# Mutating a minibinder against CbiG

The target was cobalamin biosynthesis protein CbiG from Methanopyri, possibly a single domain of it.

Target sequence: MYALGVGMRRRVRRQDLVTAVRWGLEEAGELGEIITITRKRDQPSGKALVEIGRRFGIPVRFVEKLADHTPSDSRARDLLGAPGSVCEGVLITHGYEIVRPKRTFGNTVTAALGWKRSRK

Starting minibinder: SVADARAFEELVDAIRERLGAARDTEAIDALIREVERRAPRLPGYAEEIREILEVLRDSKYYV

Backbone model:
Amino acid sequence: MYALGVGMRRRVRRQDLVTAVRWGLEEAGELGEIITITRKRDQPSGKALVEIGRRFGIPVRFVEKLADHTPSDSRARDLLGAPGSVCEGVLITHGYEIVRPKRTFGNTVTAALGWKRSRK
Amino acid sequence: SVADARAFEELVDAIRERLGAARDTEAIDALIREVERRAPRLPGYAEEIREILEVLRDSKYYV
């Protein structure tokens, strides 16, 4: 099953979200879910993501936990004690392997593509 | 130099503290501006500072 991990700035542009979802669909053929952090749920960005997910027929999942380390990490991230990338971190923490690393869409969205084996 | 290494370590400690306390993008933008202001005084750490700035910009997707 493929999933799109998404990071959003507070003032997200809807076009950047649409571009990211279309990119994920082009790369994977289908997406079982879109995943982002719970902090965004009550922000306009999280509401926009849910609306866009509904438009594409893809459920949005909000998660609390991020992986400490992601493929796009740098030594500077460890030095600062910063969390891993949102879009990759939400995928790794929930059992996905990163198959397309973090990419920026416009100035307001990051996304990564994950895959995991579905049981049955 | 030893003085530059100490100045860089002090900068990193200040960033770590302020980033951990940041609650909005305005706090992170202020931190980015401060790091950019200090960067010319630490040319031997330009690569490290570039990476630090990338982390700070990326942190805006978290808040």
């Amino acid at each position: 099953m493929y999933a799109l991990g998404v990071g959003m700035r507070r003032r997200v542009r809807r076009q950047d979200l649409v571009t990211a979802v279309r990119w994920g669909l082009e790369e994977a053929g289908e997406l079982g879910e879109i995943i982002t952090i719970t902090r965004k749920r009550d922000q306009p960005s999280g509401k926009a993501l849910v609306e866009i997910g509904r438009r594409f027929g893809i459920p949005v999942r909000f998660v609390e936990k991020l992986a400490d380390h992601t493929p796009s990490d740098s030594r500077a991230r460890d030095l600062l004690g910063a969390p891993g990338s949102v879009c990759e971190g939400v995928l790794i923490t929930h059992g996905y392997e990163i198959v397309r690393p973090k990419r920026t869409f416009g100035n307001t969205v990051t996304a990564a593509l994950g895959w995991k084996r579905s049981r049955k | 130099s030893v003085a530059d290494a100490r100045a860089f370590e002090e900068l990193v400690d200040a960033i770590r503290e302020r980033l951990g306390a940041a609650r909005d993008t305005e706090a992170i933008d202020a931190l980015i501006r401060e790091v950019e202001r200090r960067a010319p005084r630490l040319p031997g750490y330009a690569e490290e500072i570039r990476e630090i700035l990338e982390v700070l910009r990326d942190s805006k997707y978290y808040v």

All structures and binding outcomes described here were predicted computationally, and none was measured.

## Round 1: R6E

The predicted effect of R6E, in the binder's first helix, was neutral. Neither arginine nor glutamate made lasting contact with the target, which probably explains why reversing the charge mattered so little. The starting design stayed in place.

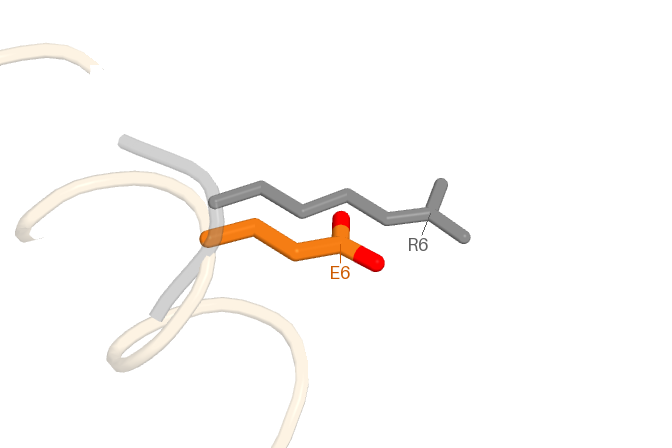
R6E, with the old side chain gray and the new one orange; target residues, blue in the close-ups, are too distant to appear here. Dashes in these pictures mark polar contacts in a single prediction; the discussion ignores those that don't recur across predictions.

## Round 2: Y61F

Y61F, in the third helix, brought no clear predicted change and was not kept. Phenylalanine lay against target G7, M8, R9, T108, V109 and T110, just as tyrosine had. The hydroxyl therefore seemed dispensable for this packing.

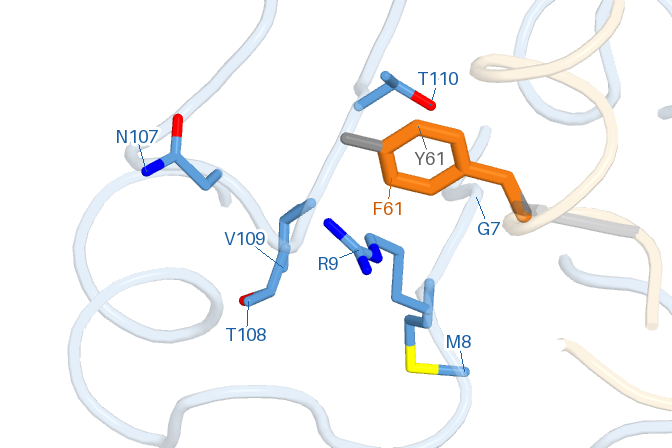
Y61F among target G7, M8, R9 and N107 through T110.

## Round 3: R16V

With R16V, in the first helix, predicted binding stayed about level. Arginine had hydrogen-bonded to the backbone of target L79, whereas valine, whose side chain cannot do that, rested against target L80. The nonpolar contact may have offset the missing bond. R16 was retained.

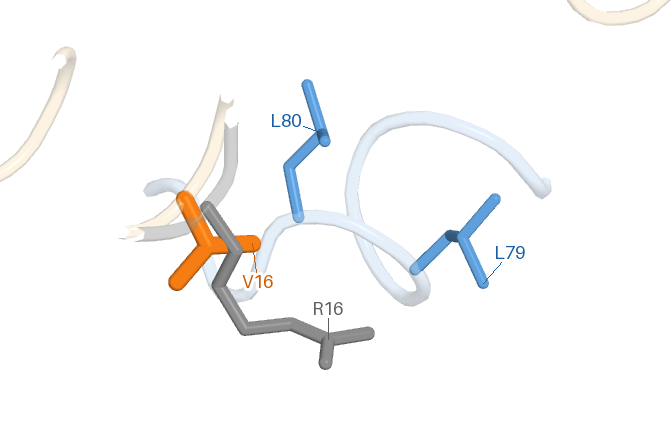
R16V beside target L79 and L80.

## Round 4: T25E

T25E, in the second helix, gave a predicted gain. Threonine had no consistent partner on the target. Glutamate lay along target R9, formed a salt bridge with it and hydrogen-bonded to the backbone of target R10. Its extra reach and negative charge likely suited this arginine-bearing loop, and the variant became the best design so far.

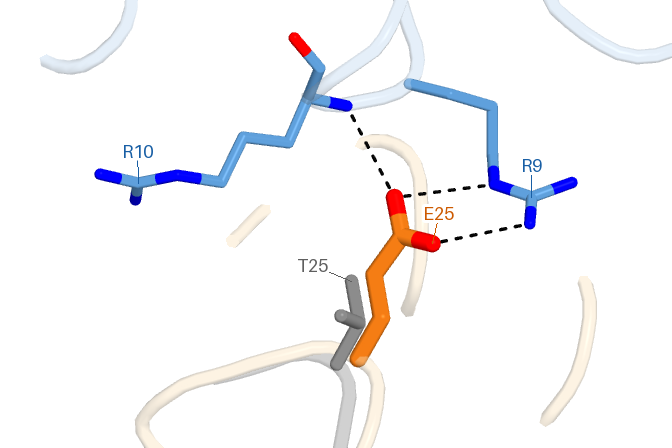
T25E with target R9 and R10.

## Round 5: Y61W

Adding Y61W to the T25E design had a negative predicted effect, so tyrosine stayed. Tryptophan covered the same target residues, G7 to R9 and T108 to T110, and the backbone of binder V63 picked up a hydrogen bond to target Q43. The larger ring may have fitted less comfortably, but the contacts do not show why.

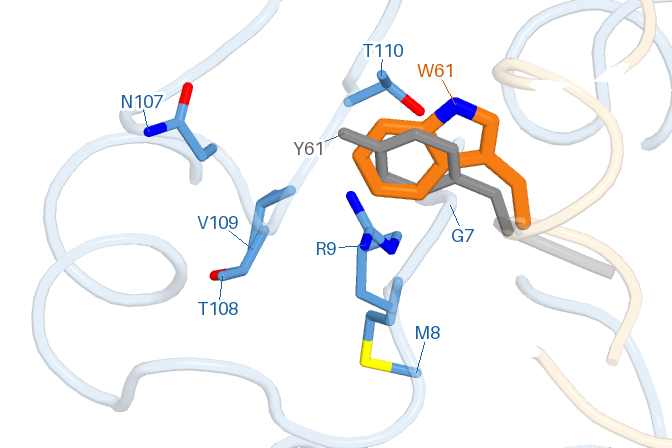
Y61W against target G7 through R9 and N107 through T110.

## Round 6: D58T

D58T, in the third helix, produced neither a predicted gain nor a loss. Aspartate's salt bridges to target R77 and K102 gave way to a hydrogen bond from threonine to R77. A small polar side chain apparently sufficed here, though the mutation was not carried forward.

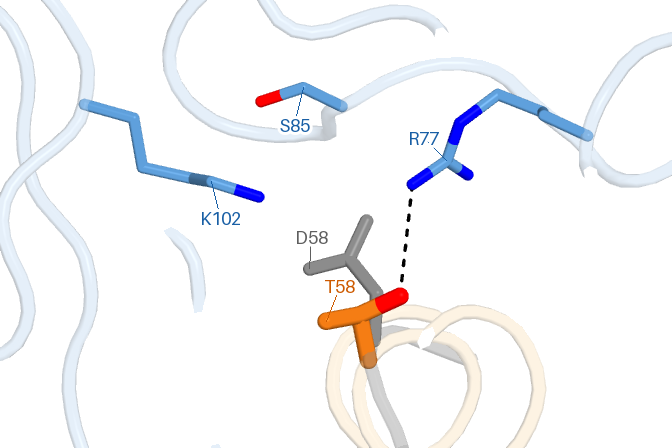
D58T near target R77, S85 and K102.

## Round 7: A3E

For A3E, near the start of the first helix, the predicted effect was negligible. The position had no stable contact with the target before or after, so the added charge presumably had nothing to pair with. Alanine remained.

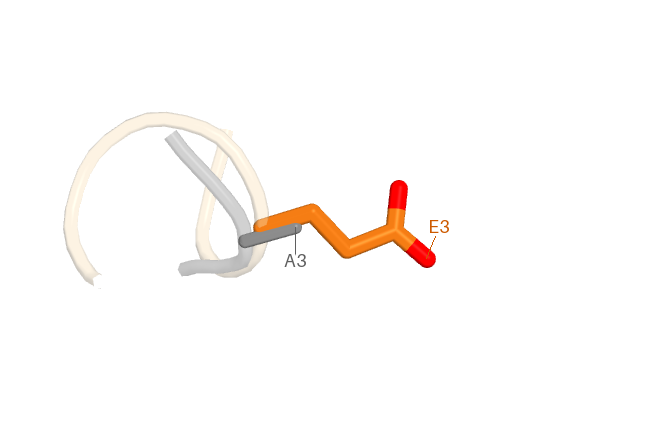
A3E, with no target residue near enough to draw.

## Round 8: R16E

R16E was predicted to be about even with the best design so far and was set aside. Like valine, glutamate gave up the hydrogen bond to the target's L79 backbone and leaned on L80 instead. The position did not appear to need a positive charge.

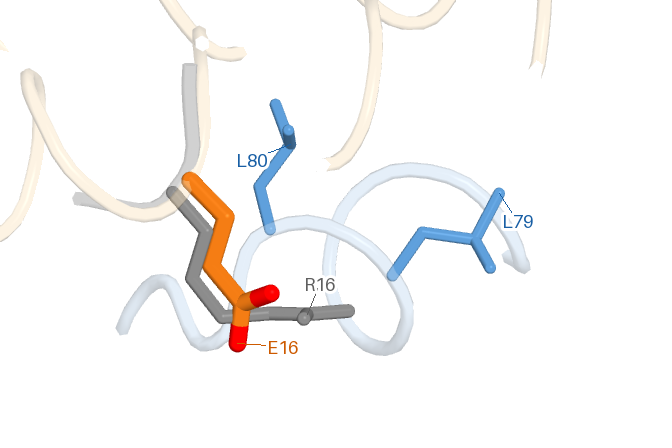
R16E next to target L79 and L80.

## Round 9: Y61D

The predicted effect of Y61D was neutral, and tyrosine was kept. Aspartate still touched target G7 and M8 but lost the ring's packing along T108 to T110. It added contact with target V86, a salt bridge to R9, a hydrogen bond to T110 and another from its own backbone to K40.

Elsewhere, binder E54 paired with target K102, binder D58 packed against that lysine, and the backbone of binder R57 bonded to target R9, while binder E25 lost its salt bridge to R9. This rearranged polar network may have compensated for the missing ring.

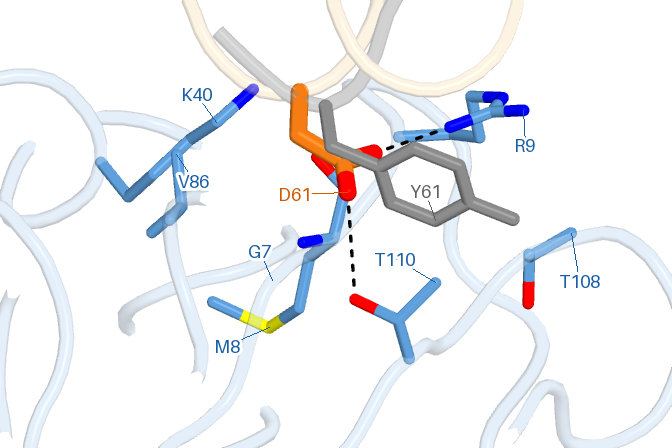
Y61D with target G7, M8, R9, K40, V86, T108 and T110.

## Round 10: V12F

V12F, in the first helix, left predicted binding essentially unchanged. Valine had touched target L79, and phenylalanine reached L80 as well. Binder E26 also gained a salt bridge to target R10, and the binder's V63 backbone bonded to target Q43. The extra contacts brought no evident advantage, and V12 stayed.

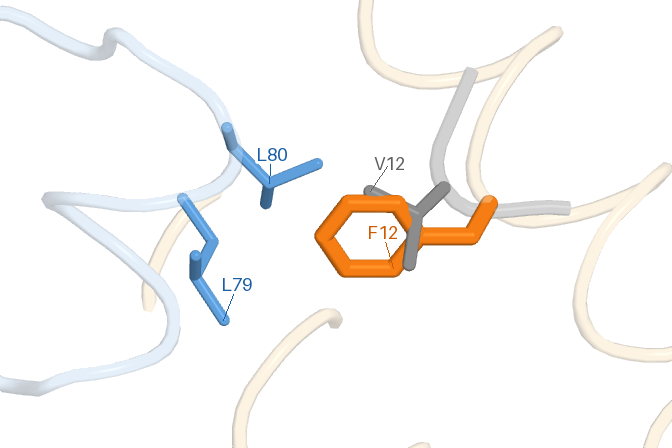
V12F alongside target L79 and L80.

## Round 11: R16L

R16L came out as a predicted loss and was dropped. Leucine traded the hydrogen bond to the target's L79 backbone for contact with L80. Valine and glutamate had made the same trade without penalty, so the contacts alone do not explain this result.

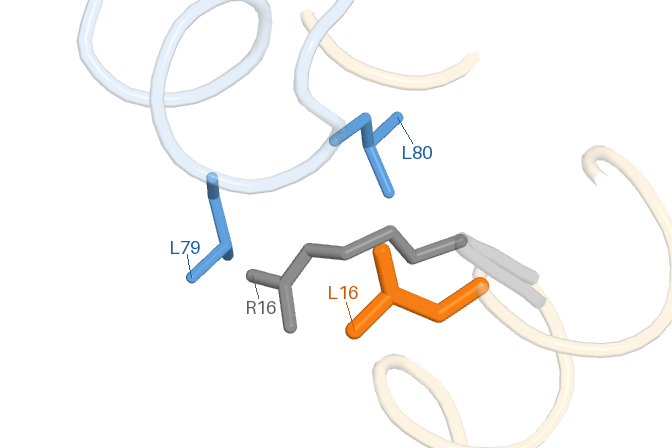
R16L facing target L79 and L80.

## Round 12: K60E

At the far end of the third helix, K60E had a negative predicted effect. Lysine had rested against target R9 despite their shared positive charge, and glutamate kept that contact while adding a salt bridge. The pairing looked more favorable, which leaves the loss unexplained, although target R9 already had an acidic partner in binder E25. K60 was retained.

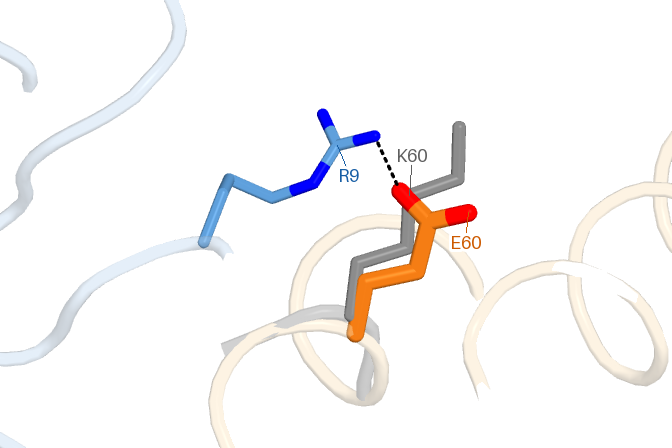
K60E beside target R9.

## Round 13: Y62R

The predicted effect of Y62R, also in the third helix, was positive. Tyrosine had packed against target R39, L66, P83 and V86, with its backbone hydrogen-bonded to R39. Arginine kept only the P83 and V86 contacts and sat near the like-charged target R77.

Meanwhile, the backbone of binder R23, in a loop, gained a hydrogen bond to target R39. That adjustment may have helped, since the local contacts offer no obvious reason for a gain. T25E/Y62R became the best design so far.

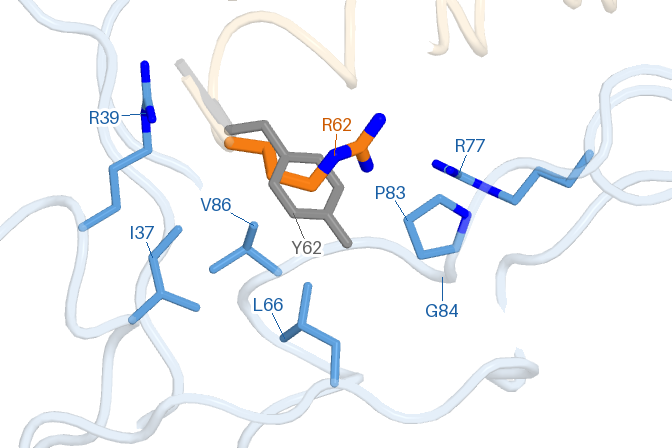
Y62R among target I37, R39, L66, R77, P83, G84 and V86.

## Round 14: E25V

E25V led to a predicted loss relative to T25E/Y62R. Valine only grazed target R9, and both the salt bridge and the hydrogen bond to the R10 backbone disappeared. A new bond between the backbones of binder Y61 and target M8 evidently did not compensate. Glutamate stayed, and the result supported the idea that its reach and charge mattered.

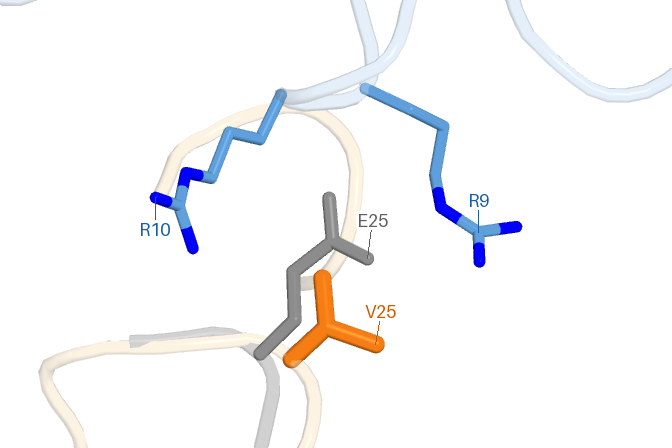
E25V near target R9 and R10.

## Round 15: V63E

Mutating the binder's C-terminal residue, V63E, had a negative predicted effect. Glutamate kept the backbone hydrogen bond to target K40, added one to Q43 and formed a salt bridge with R39. Binder D58 also bonded to target S85, while binder Y61 gained a backbone bond with target M8 and contact with N107. These additions do not account for the loss. V63 was kept.

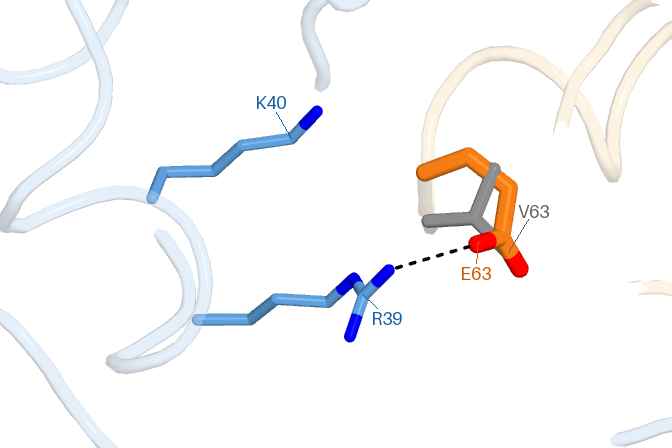
V63E with target R39 and K40.

## Round 16: Y61E

Y61E was a predicted loss and was discarded. Glutamate retained contact with target G7, M8 and T110, hydrogen-bonding to T110 and, through its backbone, to K40. It lost tyrosine's packing against target R9, T108 and V109, along with a bond to the N107 backbone.

Binder R62 and V63 gained hydrogen bonds, and R62 no longer sat close to target R77. Unlike aspartate, however, glutamate made no salt bridge to target R9, so it may have compensated less well for the ring.

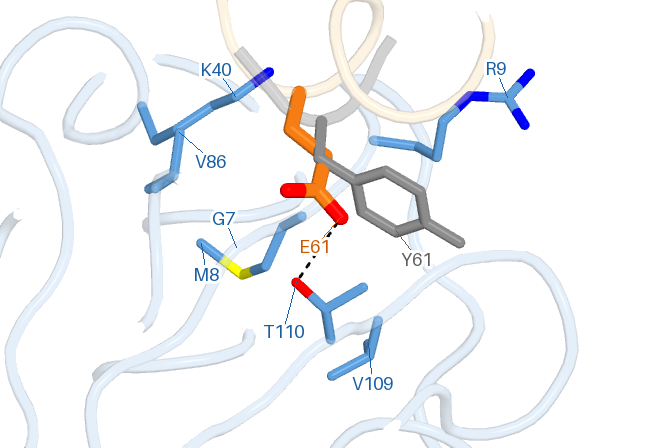
Y61E among target G7, M8, R9, K40, V86, V109 and T110.

## Round 17: R62K

For R62K, the predicted effect was negative, so arginine remained. Lysine likewise touched target P83 and V86 and sat near R77, and it added hydrogen bonds to the P83 and G84 backbones. The contacts leave the cause unclear, but positive charge alone did not seem to explain arginine's advantage.

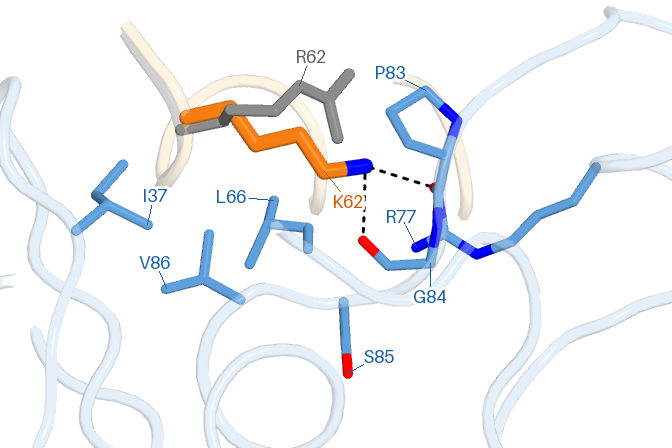
R62K with target I37, L66, R77 and P83 through V86.

## Round 18: I15T

I15T, in the first helix, yielded a predicted gain and was carried forward. Threonine touched target L80, as isoleucine had. Around it, binder L19 came against target L80 and binder R62 against target L66, while binder F8 lost contact with target L79. The smaller side chain may have let the helices settle differently on the target.

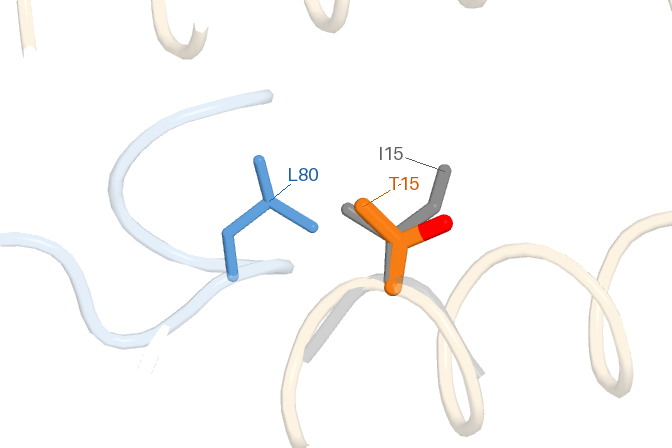
I15T against target L80.

## Round 19: Y61S

Against the best design so far, Y61S gave a predicted loss and was not kept. Serine touched only target G7 and V86, giving up tyrosine's contacts with M8, R9 and T108 to T110 and its bond to the N107 backbone. It was probably too small to cover this patch, and it lacked aspartate's compensating polar contacts.

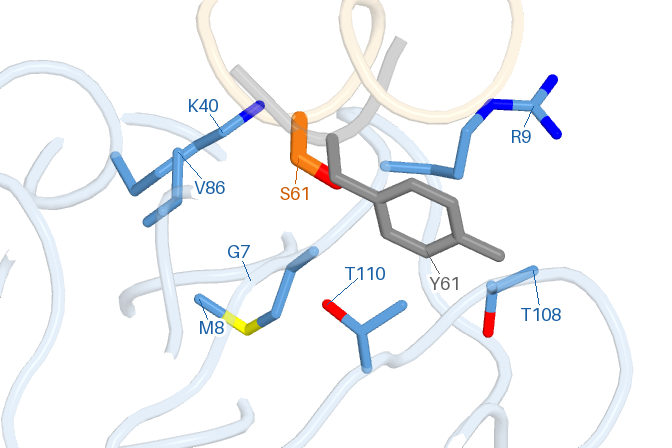
Y61S with target G7, M8, R9, K40, V86, T108 and T110.

## The final design and what the target favors

The best design overall carried I15T/T25E/Y62R, a large predicted gain over the start, and its interface was modelled with confidence.

Final sequence: SVADARAFEELVDATRERLGAARDEEAIDALIREVERRAPRLPGYAEEIREILEVLRDSKYRV

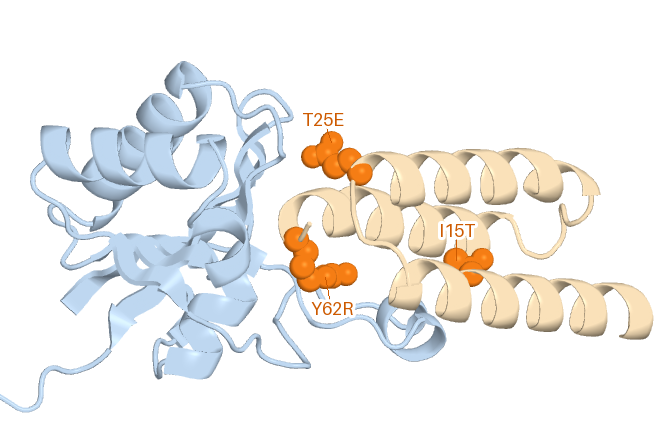
The final complex, with the target pale blue, the binder pale orange and the I15T/T25E/Y62R side chains as orange spheres.

The predictions favor a binder that covers the target's hydrophobic L79 and L80 while placing acids beside particular basic residues. Binder V12, T15, R16, L19, I52 and V55 met those leucines, with threonine preferred to isoleucine at 15. Glutamate was favored at binder position 25, facing target R9 and R10, and binder E26 also paired with R10. Binder D58 bridged target R77 and K102, although threonine did about as well.

Near the binder's C terminus, the predictions favor tyrosine or phenylalanine at 61, spanning target G7 to R9 and T108 to T110, with aspartate tolerated through different contacts. At 62 they favor arginine over tyrosine or lysine, lying against target L66, P83 and V86.

They argue against leucine at binder position 16, valine at 25, glutamate at 60 or 63, and tryptophan, glutamate or serine at 61. Although this target surface is rich in arginine and lysine, a new salt bridge did not reliably bring a predicted gain, so the placement of an acid appeared to matter more than its charge alone.